Biochemist: The target is the bacterial large ribosomal subunit protein uL18: MSTRLIKKNRSKKKLDYDQHVVVVYRSNKNIVAQLIEPKTKKTLATANSYQEKGTKIERSTKVGLKMADIIKKKKITKVLFDRNGYLYHGRVKALAESIRENNVNI

The starting design is an antibody Fv: VH: EVKLQESGGGLVQPGGSLKLSCATSGFDFDDYDMYWVRQTPEKRLEWVAYIDEDGDQTYYPDTVKGRFTISRDNAKNTLYLQMSRLKSEDTAMYYCARTYYLGSLDYWGQGTTVTVSS VL: DIVLTQSPSSLSASLGDTITITCHASQNVYYLLSWYQQKPGNIPKLLIYKASTLHTGVPSRFSGSGSGTGFTLTISSLQPEDIATYYCQQTYDTTDTFGGGTKLEIK

In silico complex, binder last:
């Protein structure tokens, strides 16, 4: 990869993470949301569906509630939602809508 | 019509065992998570077991964990509660209940009474 | 465990009155609170879920409000069939808990 392409790719990646980001990871049984700090790209917090009661959709709603609570306690007012390549439906949508419904700007 | 009917309650000595059953009809049982909830003689409601729709996940409060086992047979539309090492504090009316949204319980059975007494 | 404290533990009211019952959670449960009615000799019946949404078939004289730690069930135009014990339930935590109940009598 040429030096120009590497610099362009790094610039694009930097712009994608200039704000706090909630990144989603989905498996067959579970869903995980991670709150990522701008610039350092450090994981600040994780919320997951392990040991939650409910359907897969309902557990995803609870993950969104947990993540929204963490974001508000850290005094963060706006985050980007990173679908991590998943389609915006089902469990991913339920998680994101739950964050929005709990007064977090995404 | 949604129906839930518990059975298997009775009088048992401390340390004994009972297995409760909950026969269901009028809905697609394998689409629903299920609860067992008990009501004490003092009329307090206590959740005692949860099972998801395919039986992969079960949860219990500490008061019964290790002594109670929830299970289901989706082919028979039946929910079970195996109770072991029973204590006097387990005396209650036991209900099975169907989940609706996020743990709310829209249909309850008629209950079966468990009395633990010497 | 999240403790739900209901107030009052009992009350008497007249037909046609409006009454309120409160449920206080020891921790934030967001909107994950439900209300149940148990008439004497009967099984519990779901009235309200998600704090304020009436379950199908529940009369509109019942209403719920609140979020976080403070919740209210309101019953207006009391009828004879409203004689019951009312329970709140939180489902935010993996360990579900119920309030201690509020017994309503009508004079």
């Amino acid at each position: 990869m040429s030096t120009r392409l590497i610099k362009k790719n790094r610039s694009k990646k930097k712009l994608d993470y200039d704000q706090h980001v909630v990144v989603v990871y989905r498996s067959n049984k579970n869903i995980v949301a991670q709150l990522i700090e701008p610039k350092t790209k450090k994981t600040l917090a994780t919320a997951n569906s392990y040991q939650e009661k409910g359907t897969k959709i309902e557990r995803s709603t609870k993950v969104g509630l947990k993540m929204a609570d963490i974001i508000k306690k850290k005094k963060i007012t706006k985050v980007l939602f990173d679908r991590n390549g998943y389609l915006y439906h089902g469990r991913v949508k339920a998680l994101a809508e739950s964050i929005r419904e709990n007064n977090v700007n995404i | 019509e949604v129906k839930l009917q518990e059975s298997g309650g009775g009088l048992v000595q401390p340390g004994g065992s009972l297995k409760l059953s909950c026969a269901t009809s009028g809905f697609d049982f394998d689409d629903y998570d299920m609860y067992w909830v008990r009501q004490t003689p003092e009329k307090r409601l206590e959740w005692v077991a949860y099972i998801d729709e395919d039986g992969d996940q079960t949860y219990y409060p500490d008061t019964v964990k290790g002594r109670f086992t929830i299970s289901r047979d989706n082919a028979k539309n039946t929910l079970y509660l195996q109770m072991s090492r029973l204590k006097s504090e387990d005396t209650a009316m036991y209900y099975c209940a169907r989940t609706y949204y996020l743990g709310s319980l829209d249909y309850w059975g008629q209950g079966t009474t468990v009395t633990v007494s010497s | 465990d999240i403790v739900l404290t209901q107030s009052p533990s009992s009350l008497s009211a007249s037909l046609g009155d409006t009454i309120t019952i409160t449920c206080h959670a020891s921790q934030n449960v967001y909107y994950l609170l439900s209300w149940y009615q148990q008439k004497p000799g009967n099984i519990p019946k779901l009235l309200i879920y998600k704090a304020s949404t009436l379950h199908t078939g529940v009369p509109s004289r019942f209403s719920g409000s609140g979020s976080g730690t403070g919740f209210t069930l309101t019953i207006s135009s009391l009828q004879p069939e409203d004689i019951a014990t009312y329970y709140c339930q939180q489902t935010y935590d993996t360990t579900d808990t119920f309030g201690g109940g509020t017994k309503l009598e009508i004079k």

How does it sit on the target?

Structural biologist: Every structure and binding change here is computed, not measured. With each chain numbered sequentially, target K53 lies among heavy-chain Y35, W47, Y50 and Y59 and forms a salt bridge with light-chain D96. Beyond that target loop, heavy-chain L102 rests on the target's helical E58, T61 and K62, while light-chain Y30, Y31 and L32 cover target L65.

Biochemist: What happens with heavy-chain Q57R and light-chain Y92W together?

Structural biologist: This mutant is predicted to bind better and becomes the baseline. Both old residues only grazed the target. The arginine, in CDR-H2, hydrogen-bonds to the backbone of target E52 and lies against target R59 despite their like charges. The tryptophan, in CDR-L3, spreads its larger ring over target K62, L65 and K66. Either mutation could account for the gain.

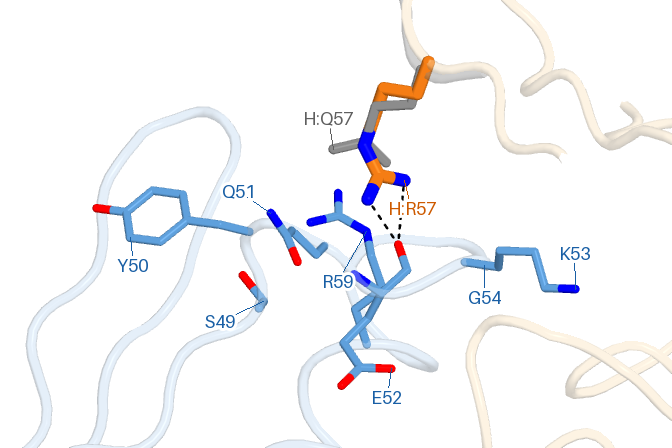
Heavy-chain Q57R is shown with the old side chain gray, the new one orange, and target residues including E52 and R59 blue. The close-ups each come from a single predicted structure, whose polar contacts are dashed; the text counts only contacts that most of the models share.

Biochemist: And heavy-chain T99Y, in CDR-H3?

Structural biologist: Predicted binding is about the same, so the baseline stands. Threonine had no steady contact, whereas tyrosine reaches target G54 and hydrogen-bonds to target E58. However, heavy-chain L102 and light-chain W92 lose their packing against target K62, which may cancel the benefit.

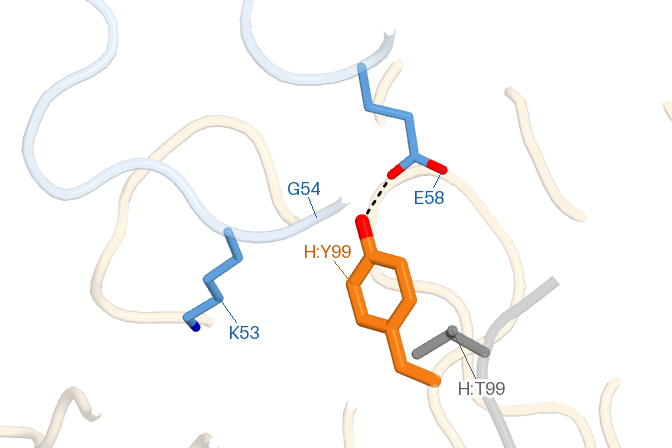
Heavy-chain T99Y is shown with target K53, G54 and E58.

Biochemist: What about heavy-chain Y50E, in CDR-H2?

Structural biologist: It is expected to hurt badly and is dropped. The tyrosine lay against target K53 and hydrogen-bonded to the backbone of target G54. Glutamate gains a salt bridge to that lysine, but the backbone bond goes, as does the bond from heavy-chain Y35 to the lysine. Charge pairing apparently cannot replace the tyrosine's fit.

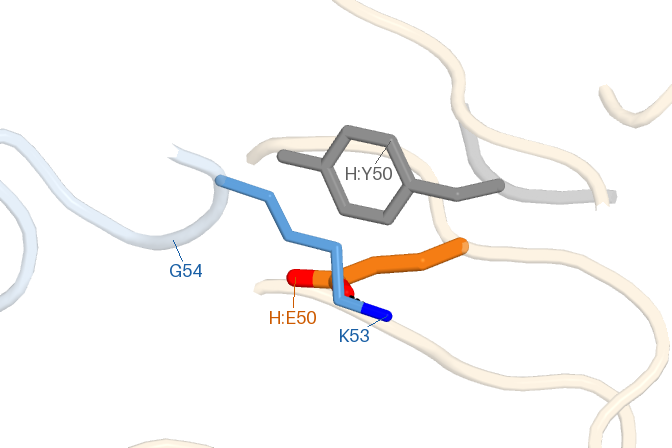
Heavy-chain Y50E appears beside target K53 and G54.

Biochemist: How does heavy-chain Y101E fare?

Structural biologist: The prediction hardly moves, and tyrosine stays. Either side chain at this CDR-H3 position only brushes target E58, perhaps too lightly for the added negative charge to matter.

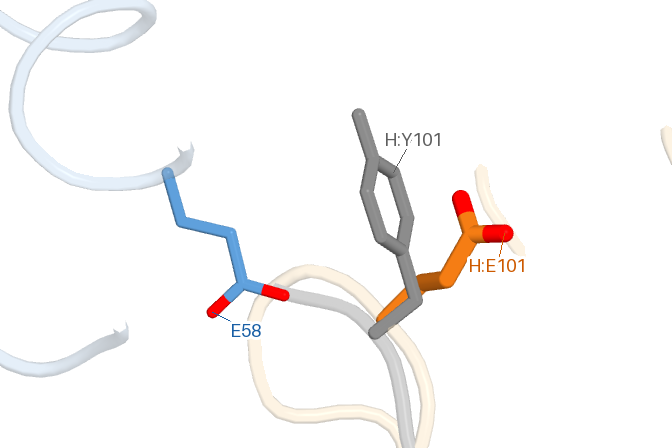
Heavy-chain Y101E is drawn with target E58.

Biochemist: And light-chain Y30S, in CDR-L1?

Structural biologist: That is expected to help, and it joins the baseline. Tyrosine lay across target L65, D69 and N102, while serine hydrogen-bonds to the last of these. Light-chain N28 now bonds to target D69, and light-chain L32 settles against target L65. The smaller residue may let its neighbours fit the helix more closely.

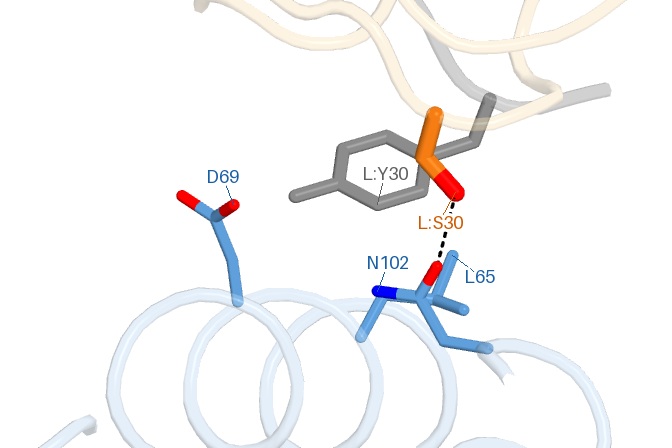
Light-chain Y30S is shown with target L65, D69 and N102.

Biochemist: What does light-chain T91S do?

Structural biologist: The mutant is predicted to bind far worse, so threonine stays. Both residues hydrogen-bond to target K62 through their backbone. Elsewhere in CDR-L3, light-chain W92 loses its backbone bond to target K66, and light-chain T94 its packing against target K53. The threonine's methyl group may support the loop's shape, though its own contacts don't explain so large a loss.

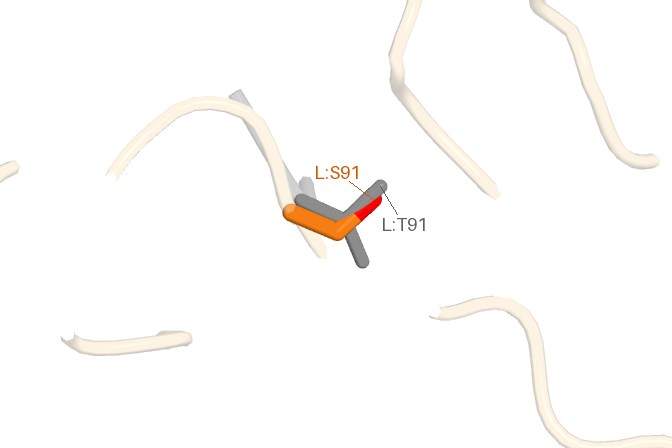
Light-chain T91S is shown with no target residue near enough to draw.

Biochemist: And heavy-chain R57W?

Structural biologist: It is expected to hurt greatly and is set aside. In this baseline, arginine bonds to the backbone of target Y50 and E52 and leans on target R59. Tryptophan gives that up and merely skims target K29. A rigid ring probably cannot match arginine's reach and hydrogen-bond donors.

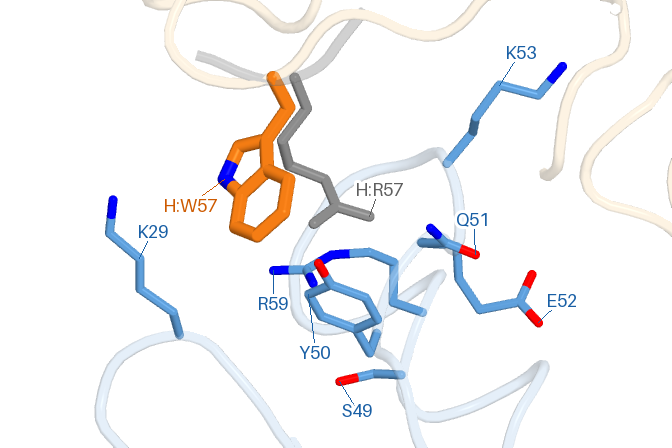
Heavy-chain R57W appears with target residues including K29, Y50, E52 and R59.

Biochemist: What about heavy-chain Y50E combined with heavy-chain Y59K?

Structural biologist: The pair is predicted to bind far worse and is discarded. Both tyrosines flanked target K53 and bonded to the backbone of its loop. The mutant cannot be placed reliably on the target, so its contacts are unknown. Heavy-chain Y50E was already damaging alone, leaving the lysine's share unclear.

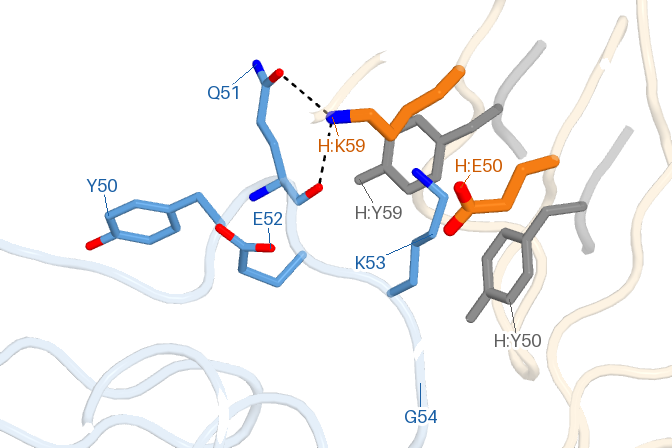
Heavy-chain Y59K and Y50E are shown with target Y50 through G54.

Biochemist: How does heavy-chain T99Y do on the current baseline?

Structural biologist: Here it is expected to help, and it is carried forward. Where threonine had no lasting contact, tyrosine lies against target K53, G54 and E58 and hydrogen-bonds to the glutamate. It did not pack against the lysine in the earlier mutant. The two backgrounds differ only by light-chain Y30S, suggesting that a change in one chain can alter how the other fits.

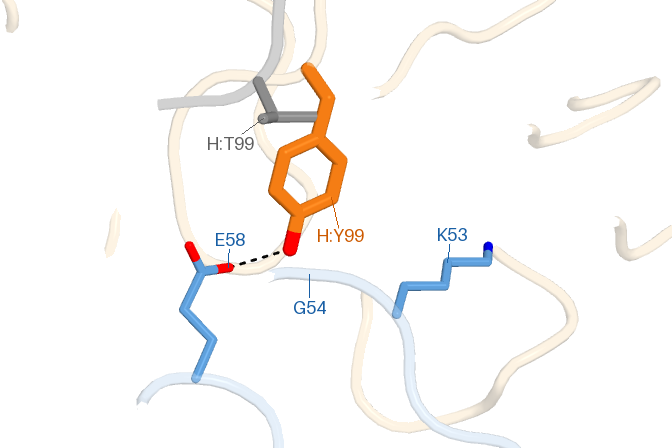
Heavy-chain T99Y is drawn beside target K53, G54 and E58.

Biochemist: And light-chain W92E?

Structural biologist: That mutant is predicted to bind much worse and is not kept. Tryptophan covered target L65, K66 and D69, with its backbone bonded to the lysine. Glutamate makes only glancing contact with target E52 and K66, so a nearby opposite charge seems poor compensation for the lost surface.

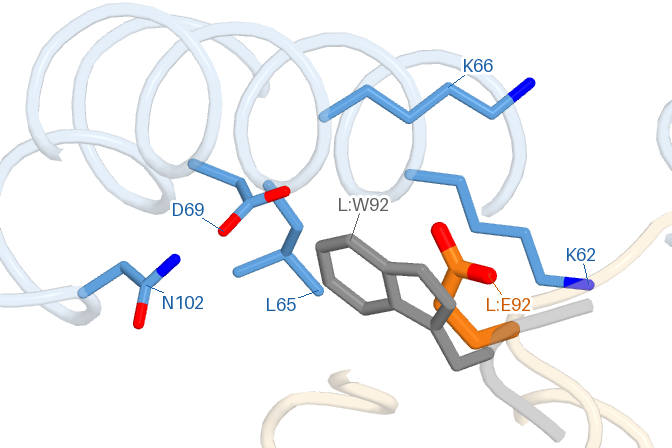
Light-chain W92E is shown with target residues including L65, K66 and D69.

Biochemist: What about light-chain W92A?

Structural biologist: It too is expected to hurt severely, and tryptophan stays. Alanine holds no steady contact with the target. Since a small neutral residue also does poorly, losing the broad ring is a likelier explanation for both results than charge.

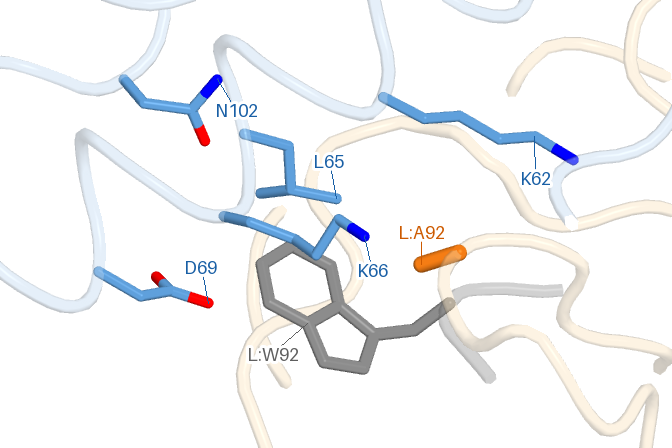
Light-chain W92A appears with target residues including L65, K66 and D69.

Biochemist: And heavy-chain Y101N?

Structural biologist: Predicted binding is essentially unchanged, and the baseline holds. The tyrosine by now rests on target E58, which asparagine scarcely reaches. Together with the glutamate mutant, this suggests a tolerant position.

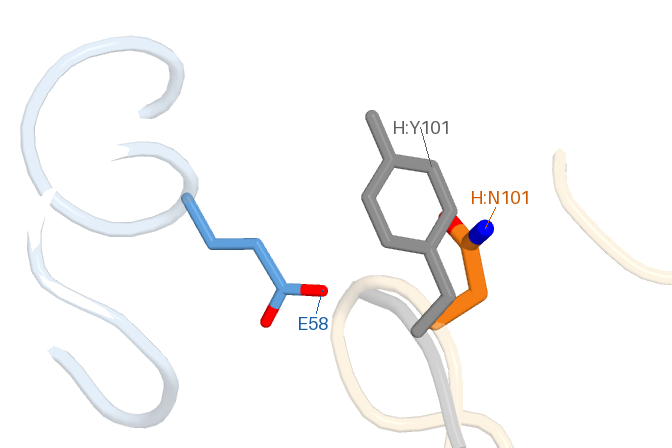
Heavy-chain Y101N is shown beside target E58.

Biochemist: What happens with heavy-chain R57M plus heavy-chain Y99S?

Structural biologist: Together they are expected to hurt a great deal, so neither is kept. Methionine still lies against target R59 but cannot make arginine's bonds to the backbone of target E52 and G54. Serine loses the tyrosine's hold on target K53, G54 and E58. Both losses could matter, and this mutant cannot separate them.

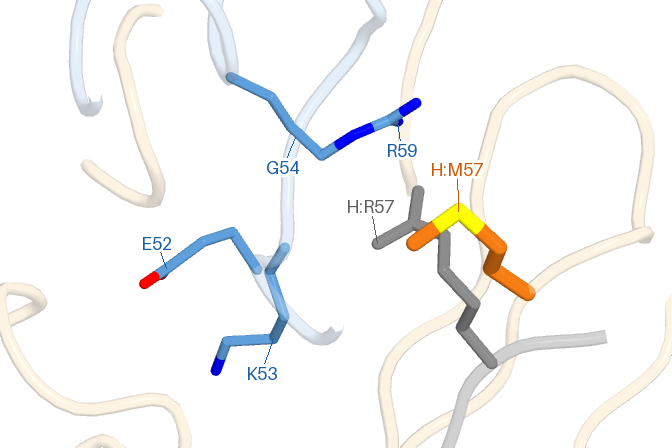
Heavy-chain R57M is drawn with target E52, K53, G54 and R59.

Biochemist: And heavy-chain Y99S with light-chain Y31S?

Structural biologist: This pair is predicted to bind far worse and is dropped. The heavy-chain serine again finds no steady partner. Light-chain Y31 lay against target L65 and E101 and hydrogen-bonded to the glutamate, whereas serine only grazes target L65 and N102. Each chain loses an aromatic contact, so neither mutation can take sole blame.

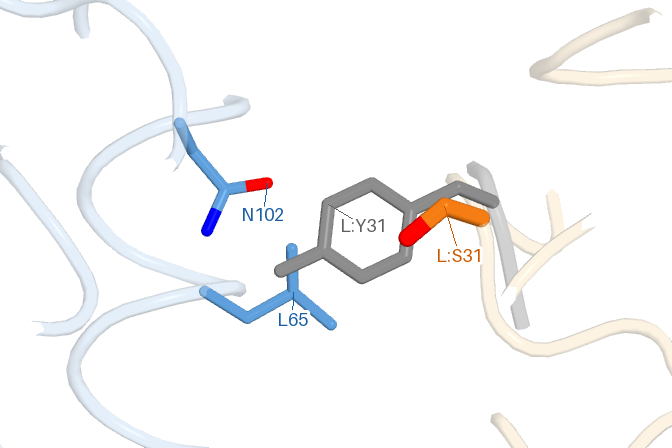
Light-chain Y31S is shown with target L65 and N102, with the old binder laid onto the new pose.

Biochemist: How about light-chain S30F with light-chain Y31H?

Structural biologist: The mutant is predicted to bind worse, leaving the baseline in place. Serine touched the target only lightly, and phenylalanine covers target L65, D69 and N102, much as the original tyrosine did. But the light-chain N28 and L32 contacts that arrived with serine disappear, and histidine loses the bond to target E101. Crowding, the lost bond or both could be responsible.

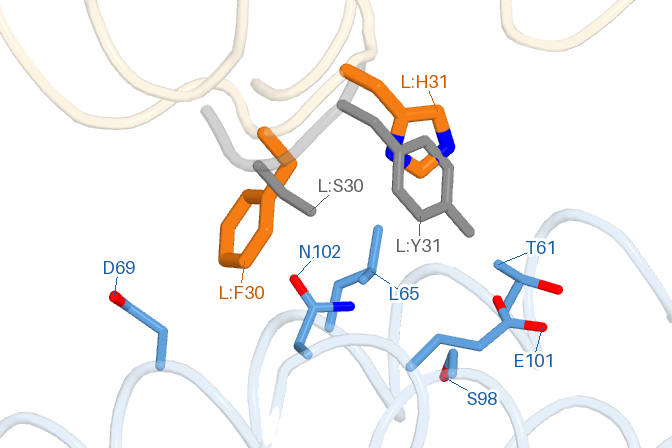
Light-chain S30F and Y31H appear with target residues including L65, D69, E101 and N102.

Biochemist: What does heavy-chain Y50Q do?

Structural biologist: It is expected to hurt sharply, so tyrosine remains. Glutamine lies against target K53 and hydrogen-bonds to it, but the bond to the backbone of target G54 is lost, and heavy-chain Y35 lets go of the lysine. As with glutamate, touching the lysine seems insufficient; the ring may organize the surrounding pocket.

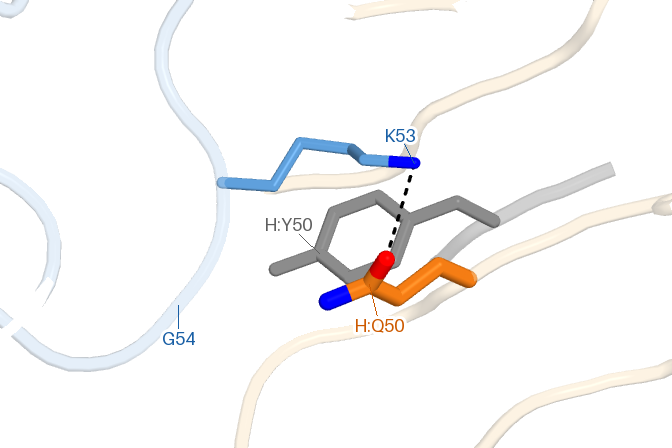
Heavy-chain Y50Q is shown with target K53 and G54.

Biochemist: And heavy-chain Y35R, in CDR-H1?

Structural biologist: It is predicted to bind far worse and is not adopted. Tyrosine both pressed against target K53 and hydrogen-bonded to it. A positive charge beside that lysine is plausibly unfavourable, but there is no trustworthy structure of the mutant complex to confirm this.

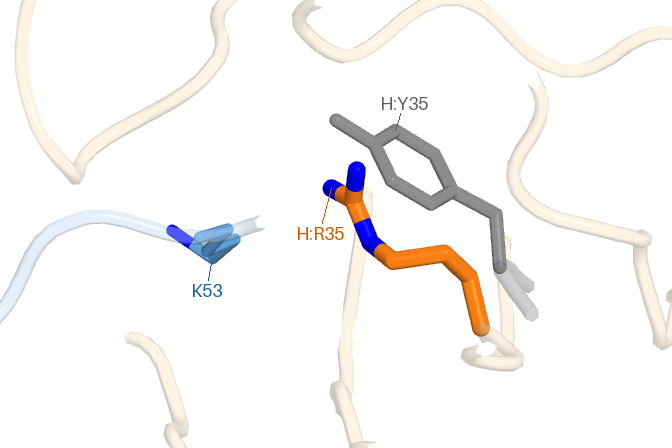
Heavy-chain Y35R is drawn with target K53.

Biochemist: Which design comes out best?

Structural biologist: The one with heavy-chain Q57R and T99Y and light-chain Y30S and Y92W. It is predicted to bind far better than the start, with a confidently modelled interface: VH: EVKLQESGGGLVQPGGSLKLSCATSGFDFDDYDMYWVRQTPEKRLEWVAYIDEDGDRTYYPDTVKGRFTISRDNAKNTLYLQMSRLKSEDTAMYYCARYYYLGSLDYWGQGTTVTVSS VL: DIVLTQSPSSLSASLGDTITITCHASQNVSYLLSWYQQKPGNIPKLLIYKASTLHTGVPSRFSGSGSGTGFTLTISSLQPEDIATYYCQQTWDTTDTFGGGTKLEIK

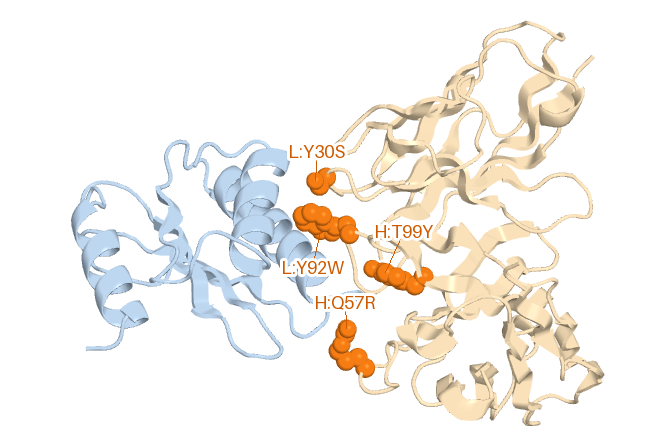
The whole final complex shows the target in pale blue and the binder in pale orange, with side chains that differ from the start as orange spheres.

Biochemist: So what does this target want from a binder?

Structural biologist: The predictions favour an aromatic pocket around target K53, built from heavy-chain Y35, W47, Y50, Y59 and Y99, with light-chain D96 supplying the countercharge. They also favour arginine at heavy-chain position 57, donating hydrogen bonds to the target loop's backbone.

Around target L65, they prefer tryptophan at light-chain position 92 with threonine at 91, and a small serine at light-chain position 30. Light-chain Y31, which reaches target E101, looks worth keeping, though it changes only in paired mutations. Heavy-chain position 101 tolerates both replacements tried.

They argue against trading the pocket's tyrosines or the light-chain tryptophan for charged or smaller residues, even where a new salt bridge or hydrogen bond is on offer.